The target is a pimeloyl-ACP methyl ester carboxylesterase from Actinomycetota.

Target sequence: MSESTIVTTTEGYAPVNGLQMYWRSYGEGGTPLVVVHGGFGLVDTWGGLLEELAERRQVIAVELQGHGRTADIDRPFARESFGDDLGALIEHLGLEQVDLFGYSLGAVASLRAAIQHPDRIRKLVLVSTVYKSDGFFPEVREAMAQVGSGGFEMMRHSPAYAAYAAVAPDVDAFPALMDRTGDLLRQPYDWTEEVRALRPPTLLVYADADSVPPSHIAEFFALIGGGLRDANWDGSLRPASRLAVLPGRTHYDITASPLLVPTVVDFLDS

Starting nanobody, numbered sequentially along its chain: QVQLQESGGGLVQAGGSLRLSCAASGSISSAVLMGWYRQAPGKQREFVAISQNDYLNYAGSVKGRFTISRDNAKNTVYLQMNSLEPEDTAVYYCNVNIWAVDYWGQGTQVTVSA

Predicted starting complex, target first:
Amino acid sequence: MSESTIVTTTEGYAPVNGLQMYWRSYGEGGTPLVVVHGGFGLVDTWGGLLEELAERRQVIAVELQGHGRTADIDRPFARESFGDDLGALIEHLGLEQVDLFGYSLGAVASLRAAIQHPDRIRKLVLVSTVYKSDGFFPEVREAMAQVGSGGFEMMRHSPAYAAYAAVAPDVDAFPALMDRTGDLLRQPYDWTEEVRALRPPTLLVYADADSVPPSHIAEFFALIGGGLRDANWDGSLRPASRLAVLPGRTHYDITASPLLVPTVVDFLDS
Amino acid sequence: QVQLQESGGGLVQAGGSLRLSCAASGSISSAVLMGWYRQAPGKQREFVAISQNDYLNYAGSVKGRFTISRDNAKNTVYLQMNSLEPEDTAVYYCNVNIWAVDYWGQGTQVTVSA
Repeated sequence: MSESTIVTTTEGYAPVNGLQMYWRSYGEGGTPLVVVHGGFGLVDTWGGLLEELAERRQVIAVELQGHGRTADIDRPFARESFGDDLGALIEHLGLEQVDLFGYSLGAVASLRAAIQHPDRIRKLVLVSTVYKSDGFFPEVREAMAQVGSGGFEMMRHSPAYAAYAAVAPDVDAFPALMDRTGDLLRQPYDWTEEVRALRPPTLLVYADADSVPPSHIAEFFALIGGGLRDANWDGSLRPASRLAVLPGRTHYDITASPLLVPTVVDFLDS
Repeated sequence: QVQLQESGGGLVQAGGSLRLSCAASGSISSAVLMGWYRQAPGKQREFVAISQNDYLNYAGSVKGRFTISRDNAKNTVYLQMNSLEPEDTAVYYCNVNIWAVDYWGQGTQVTVSA
């Protein structure tokens, strides 16, 4: 079938913190929604999800340091740096306040952005992430600890690499991207107190077979003010933050769920 | 830790077929990269086929002759090898990639006689 909607697109590079940070904007109106990809992702790997979100608001998809069109720089990967990059991008685009949506690594970056720049973030959507590094299943933590260019032989034949190679300024930099991502993933963190103080209303989204045990999901939701009491018959005690667990999904295919966009849109428009 | 067990190798005449299997321990979903490599005597290990969800990729030398498929209920990936040629003689290795980390099987020998 032909393209289902005509969505205005623009793109550019934002000079932020030494990066030339790639962004692409879809649609118009409402509060802009900034969308942040997962590890080894890029704008193009979202597929039709960005256009779907853009039916009701401007959507700005970005590429993190070393991903896609955003060239790497001589700065180690750090979650706090990613958060500052998002804050600087928002300022560069002249946006006073945005909604922020992150998946996996992008959710970690988005959480840092909301912690470090709370006045810039109206509402926060975090898909498939944790508030502390020990929140993942042990076998996931073990795999994350081993991430690096030693896995490039298989990855070079993957759809993630194919997408990267089509747009990256230096295709030969993918092994370095793997090593820097691995270096990041081996760094422990525990943001319990910072999450407890998180100001923007937050939607947590997980797959029912995600890489995160349900006990951690419940703890995370409680930290952001969720599930602490009965909400009353009229919902008068309902917290602003929400939790969604999407059935029949994993960490790796949750973004393909037809329930994801409606769930997110309902939260953003509430 | 992921453990991989290949089976289905053997001796076959040129033009024949074989089906390789690789059973993976633990939870392996269609989103995980799974595939096959091979190494002929005196040569470097080379890519054969990879699967992730609906994405399939093949080495040019095997495209149209080999087919990768998965049975997620059994955590198993298959390589159907048709129209085999003597140049396909190699040890075939199952490979999975989880979180950008490669795991390898011990290999299964395929020998194609003229």

Every structure and outcome here is a computed prediction, and none has been tested by experiment.

What happens when the nanobody takes S29Y in CDR1 and Y55V in CDR2? Predicted binding is greatly reduced. Ser29 only grazed the target's Thr250 and Tyr252, while Tyr55 lay against its Ser158 and Pro159. The mutant cannot be placed reliably on the target, so neither mutation can be singled out.

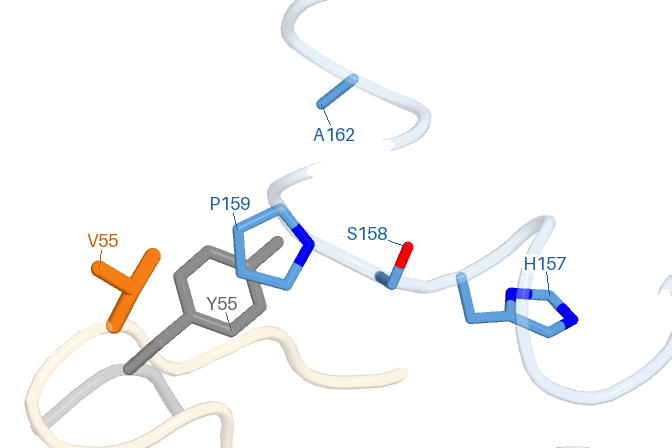
Y55V beside target His157, Ser158, Pro159 and Ala162, with the old side chain gray, the new one orange and the target blue. Throughout, dashed lines are the polar contacts of just the one model drawn; only those that persist from model to model count as bonds in the text.

How about I50L in CDR2 with A100H in CDR3? Predicted binding is essentially unchanged. Leu50 meets the target's Met154 and His157 just as isoleucine did. His100 keeps alanine's contact with target Phe40 and reaches Val147 and Met155 too, yet the extra reach brings no net gain. The starting sequence remains the working design.

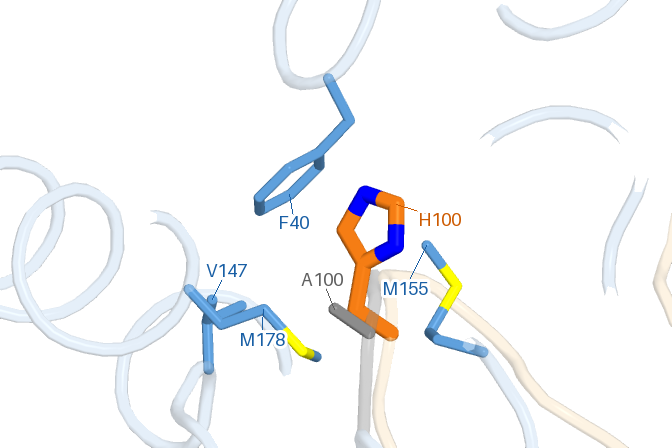
A100H with target Phe40, Val147, Met155 and Met178.

What if CDR3 receives W99F, A100G and D102T together? Predicted affinity rises sharply, and this becomes the working design. Trp99 spread across the target's Val140, Ala143, Met144, His251 and Tyr252, hydrogen-bonding to the last; Phe99 rests on Tyr252 alone. Gly100 only brushes Phe40 and its neighbors. Thr102 stays against target Met154 but gives up aspartate's backbone hydrogen bond there and its contact with Gly151. Elsewhere, binder Ser29 gains a hydrogen bond to target Asp253.

The mutated residues touch less, so their contacts do not explain the gain. A slimmer loop may settle more easily, or removing a charge beside methionine may help, but no mutation is tested alone.

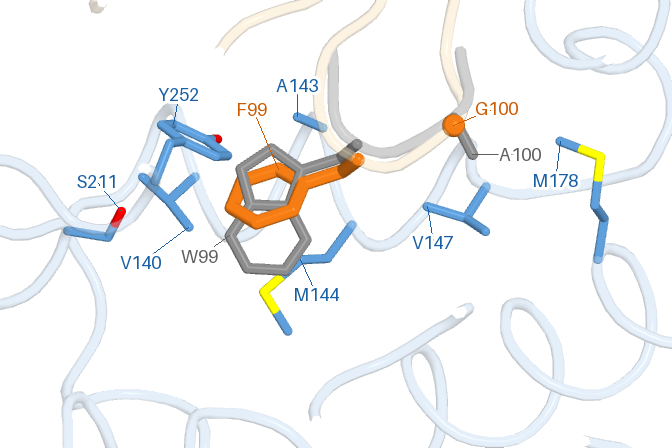
W99F and A100G among target Val140, Ala143, Met144, Val147, Met178, Ser211 and Tyr252.

Where do T102Y and Y103L take this CDR3? The predicted effect is strongly negative, and no dependable complex emerges. Thr102 sat against target Met154, whereas Tyr103 hardly reached Ala143. A ring at 102 may crowd the methionine, or Tyr103 may have supported the loop itself.

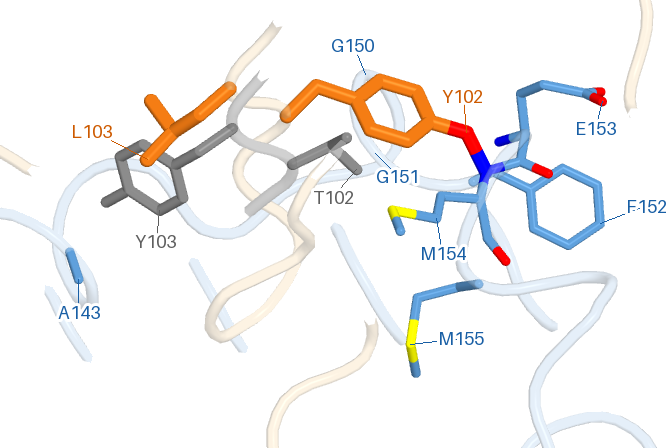
T102Y and Y103L near target Ala143 and the stretch from Gly150 to Met155.

What comes of A31K in CDR1 with F99Y? The pair is predicted to destabilize the complex severely. Ala31 touched the target's Tyr252 and Asp253; lysine keeps only Asp253 and forms no salt bridge despite the opposite charge. Tyr99 retains Tyr252 and adds Val140 and Ala143. Those contacts leave the size of the loss unexplained.

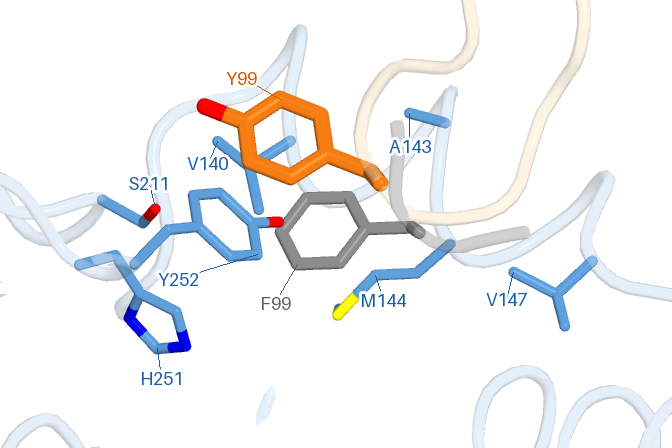
F99Y among target Val140, Ala143, Met144, Val147, Ser211, His251 and Tyr252.

How does CDR3 respond to V101Q and T102I? Predicted affinity falls. Val101 covered the target's Gln146 and Val147, but the polar glutamine keeps only Gln146. Ile102 adds target Gly151 to Met154, and binder Phe99 gains a backbone hydrogen bond to Val147. However, the bond from binder Ser29 to Asp253 disappears, as does Asn97's contact with Met155. The losses apparently outweigh the gains.

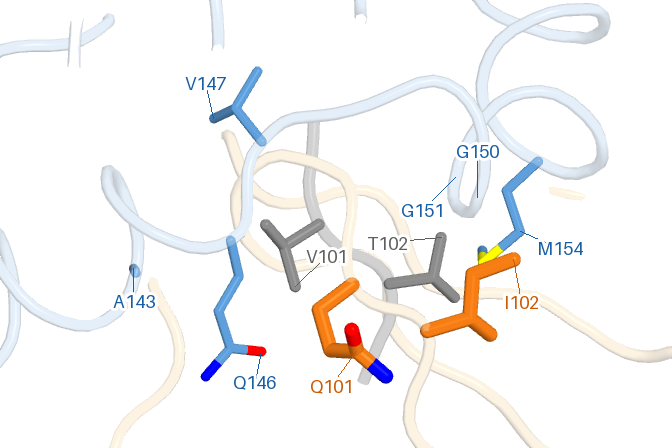
V101Q and T102I with target Ala143, Gln146, Val147, Gly150, Gly151 and Met154.

What do V32T and L33N do in CDR1? They greatly reduce predicted binding, leaving the nanobody's position uncertain. Val32 leaned on target Tyr252, and Leu33 on Met154 and Ser158. Both replacements are polar and similar in size to the originals, which suggests that at least one site needs a hydrophobic side chain.

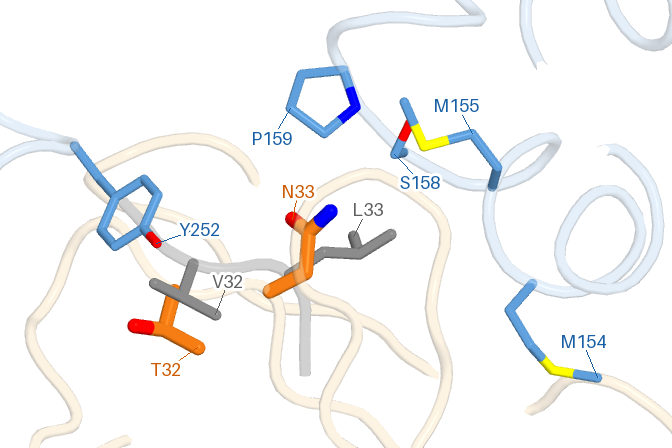
V32T and L33N near target Met154, Met155, Ser158, Pro159 and Tyr252.

And if F99Y is paired with G100A? Predicted affinity holds about level, and the working design stays. Tyr99 extends from target Tyr252 to Val140 and Ala143 and hydrogen-bonds to Ser211. Ala100 nestles against Phe40 and Val147, where glycine made little contact. Tyrosine is evidently tolerable in this company, which casts suspicion on Lys31 in the earlier pairing.

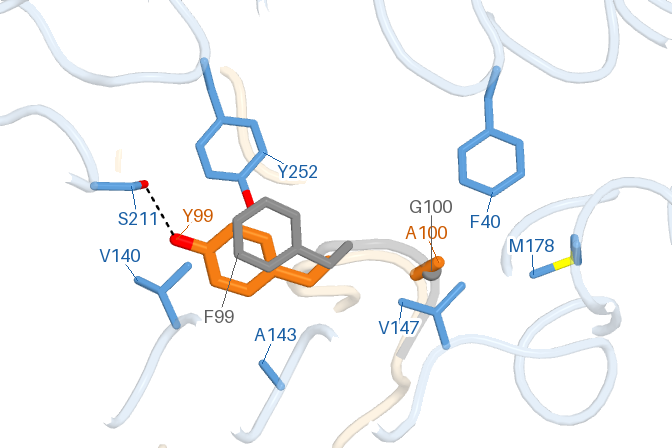
F99Y and G100A with target Phe40, Val140, Ala143, Val147, Met178, Ser211 and Tyr252.

What follows from L33W and T102F? The design is far inferior by the score and has no trustworthy docked position. Binder Leu33 and Thr102 both pressed on target Met154, so two large rings may overfill the space around it. Hydrophobicity alone seems insufficient here.

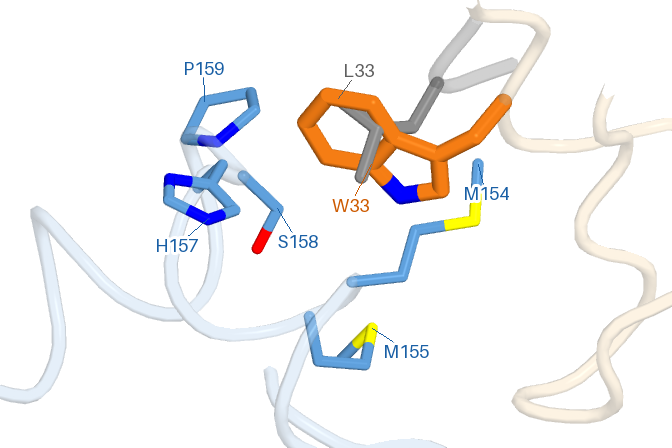
L33W beside target Met154, Met155, His157, Ser158 and Pro159.

How do Y55W and F99L compare with the working design? The predicted effect is neutral, and neither is kept. Trp55 preserves contact with the target's Ser158 and Pro159, reaches Ala162 and hydrogen-bonds to the His157 backbone. Leu99 meets Tyr252 as phenylalanine did, suggesting that this contact does not require an aromatic ring.

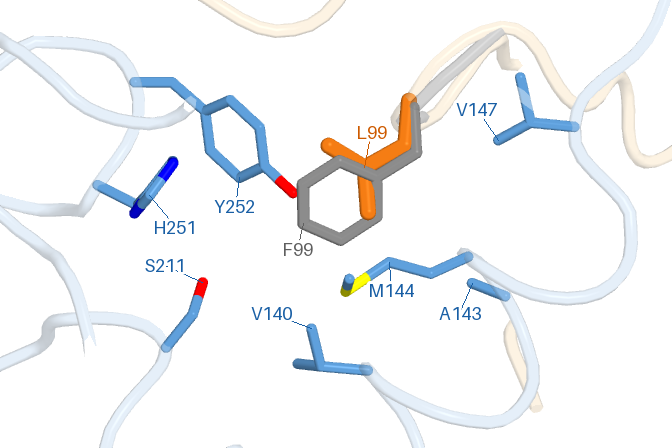
F99L with target Val140, Ala143, Met144, Val147, Ser211, His251 and Tyr252.

What about A31D alongside F99Y? Predicted binding is reduced. Asp31 keeps alanine's contact with target Tyr252 and hydrogen-bonds to the Asp253 backbone, but it brings two negative charges close together, and binder Ser29 loses its bond to Asp253. Tyr99 adds target Val140 and Met144. Repulsion is a plausible cause, although the tyrosine may contribute.

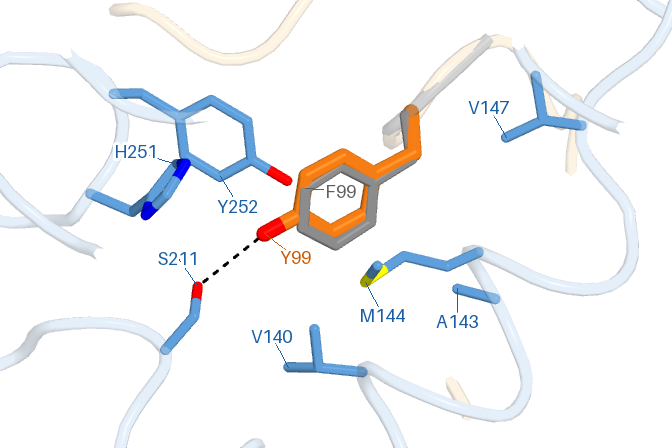
F99Y near target Val140, Ala143, Met144, Val147, Ser211, His251 and Tyr252.

Suppose the mutations are S29L and G100Q? Predicted affinity drops steeply. Leu29 touches the target's Thr250 and Tyr252 but cannot make serine's hydrogen bond to Asp253. Gln100 reaches Phe40, Val147 and Met155, while binder Asn97 loses Met155 and Val101 loses Val147. Glutamine may displace its neighbors, but histidine was tolerated here in the starting design, so size alone is a doubtful explanation.

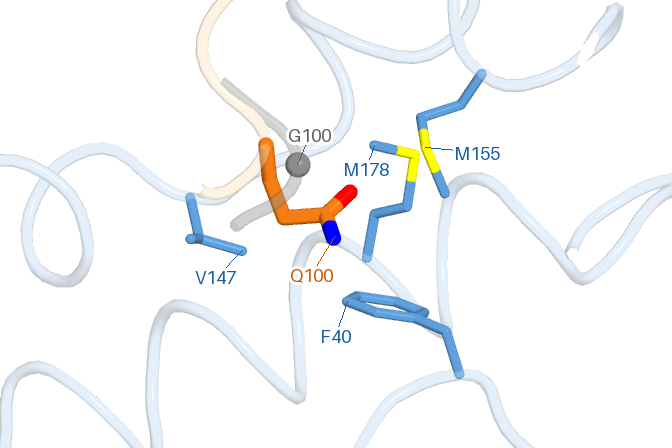
G100Q among target Phe40, Val147, Met155 and Met178.

What does Y55V do in combination with F99R? Together they are predicted to destabilize the complex. Val55 keeps target Pro159 and lets go of Ser158. Arg99 lies along Met144 and Tyr252 and hydrogen-bonds to Ser211 and Tyr252. Those bonds may not repay the cost of putting a charge in largely hydrophobic surroundings.

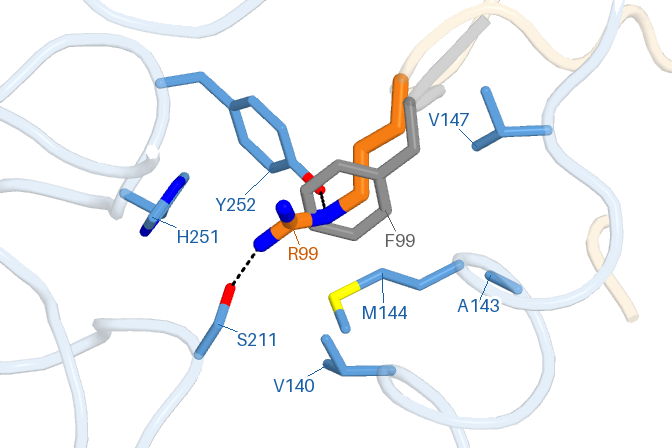
F99R with target Val140, Ala143, Met144, Val147, Ser211, His251 and Tyr252.

What if Y55F removes one hydroxyl while F99Y adds another? The predicted effect is negative. Phe55 retains the target's Ser158 and Pro159, and Tyr99 spreads from Tyr252 to Val140, Met144 and His251. Its hydroxyl finds no partner on the target, a possible cost, though the contacts give no clear cause. No design containing Tyr99 has beaten the working design.

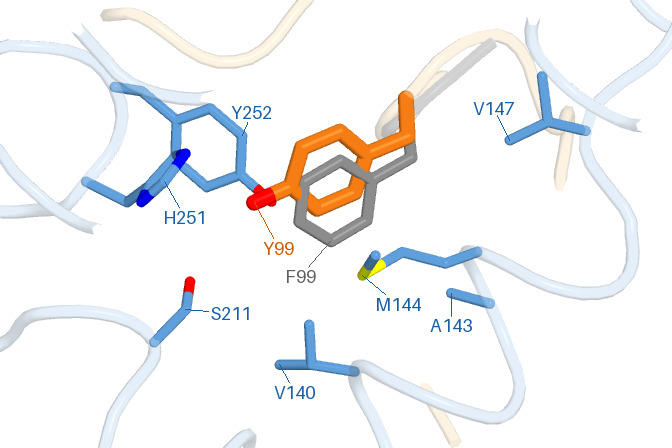
F99Y beside target Val140, Ala143, Met144, Val147, Ser211, His251 and Tyr252.

How does the nanobody fare with L33R in CDR1 and N57W in CDR2? Predicted binding is much reduced, with no credible arrangement of the two proteins. Leu33 supplied a nonpolar surface for target Met154 and Ser158, and Asn57 hydrogen-bonded to the His157 backbone. Burying a charge or disrupting that bond could each be responsible.

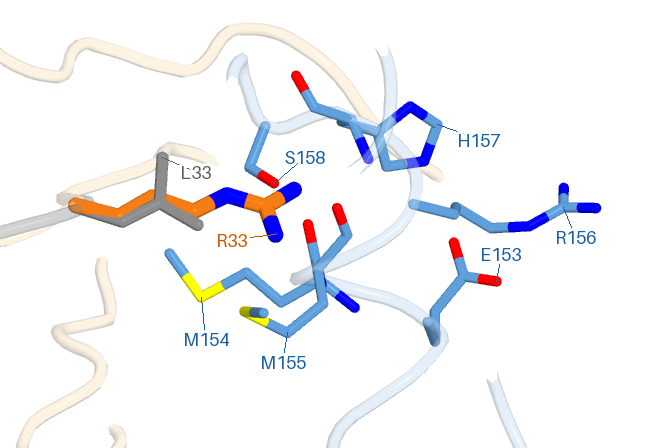
L33R, laid onto the earlier design's pose, with target Glu153 through Ser158.

What results from I50V and Y55V, both in CDR2? Predicted binding is improved, and both mutations enter the working design. Val50 keeps isoleucine's contact with target His157, while Val55 holds Pro159 and releases Ser158. Over in CDR3, Phe99 gains target Phe40 and Val147, so a trimmer CDR2 may let the nanobody sit differently. Val55 also appeared in two losing designs, which suggests that their other mutations were at fault or that its effect depends on context.

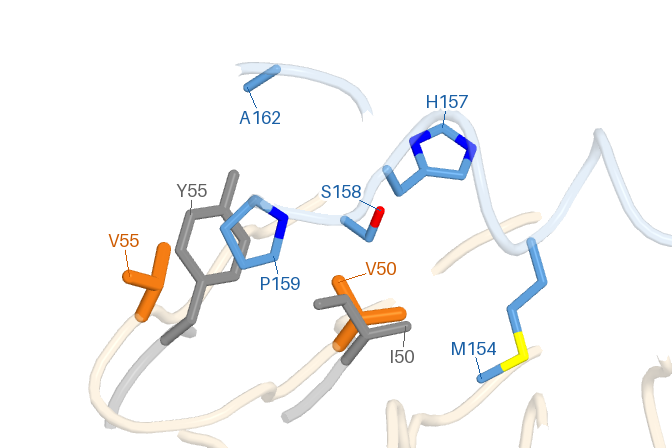
I50V and Y55V with target Met154, His157, Ser158, Pro159 and Ala162.

What do A31N and V32I bring to CDR1? Predicted affinity rises, and both are kept. Where Ala31 simply touched target Tyr252, Asn31 hydrogen-bonds to its backbone without adding a charge. Ile32, one carbon larger than valine, turns a glancing contact with that tyrosine into firm packing. Either or both may account for the gain.

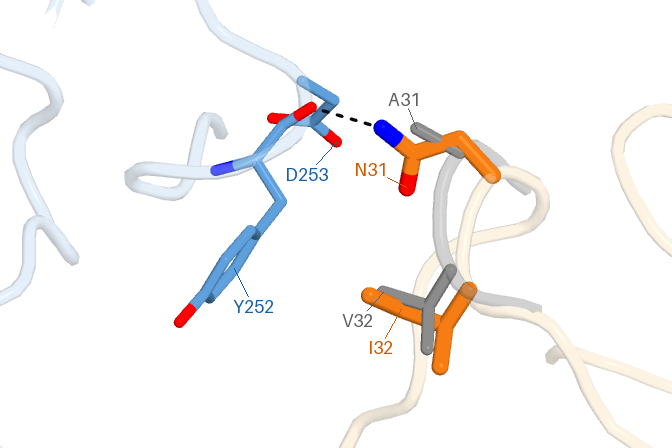
A31N and V32I beside target Tyr252 and Asp253.

This is the best design overall, carrying A31N, V32I, I50V, Y55V, W99F, A100G and D102T. Its interface is confidently modelled, and its predicted binding is greatly improved over the start.

Final sequence: QVQLQESGGGLVQAGGSLRLSCAASGSISSNILMGWYRQAPGKQREFVAVSQNDVLNYAGSVKGRFTISRDNAKNTVYLQMNSLEPEDTAVYYCNVNIFGVTYWGQGTQVTVSA

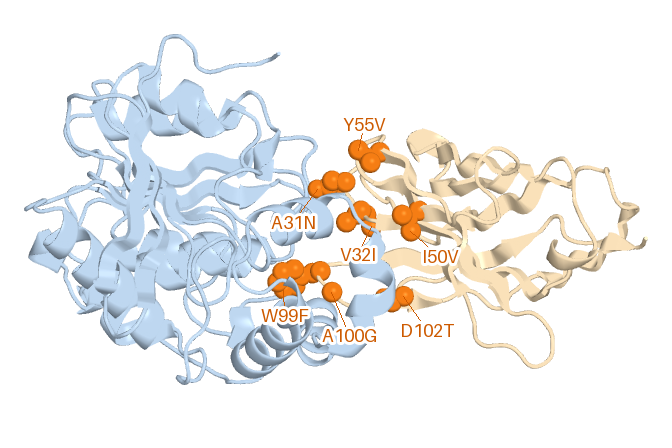
The whole final complex, with the target pale blue, the binder pale orange and side chains that differ from the start as orange spheres.

So what does this target want? Around its Met154, the predictions favor modest, uncharged binder side chains: Leu33, Asn95, Asn97 and Thr102. Along its His157 and Pro159, they favor Phe47, Gln52 and compact valines at 50 and 55. Binder Tyr37, Asn57 and Asn97 anchor this region through hydrogen bonds to the target backbone at Glu153, His157 and Gly151.

In CDR3, they favor hydrophobic Phe99, which ends up against the target's Gly39, Phe40, Val147 and Leu185, followed by Gly100 and by Val101 on target Gln146 and Val147. At target Tyr252, they favor a neutral hydrogen-bonding residue at binder position 31 and hydrophobic isoleucines at 32 and 98, with small Ser29 beside Asp253.

They disfavor designs with charges at 31 or 99, polar or bulky replacements for Leu33, rings at 102, or large hydrophobic residues at 29, although each was tested only alongside another mutation. Throughout, the predictions reward a good fit more reliably than added contacts.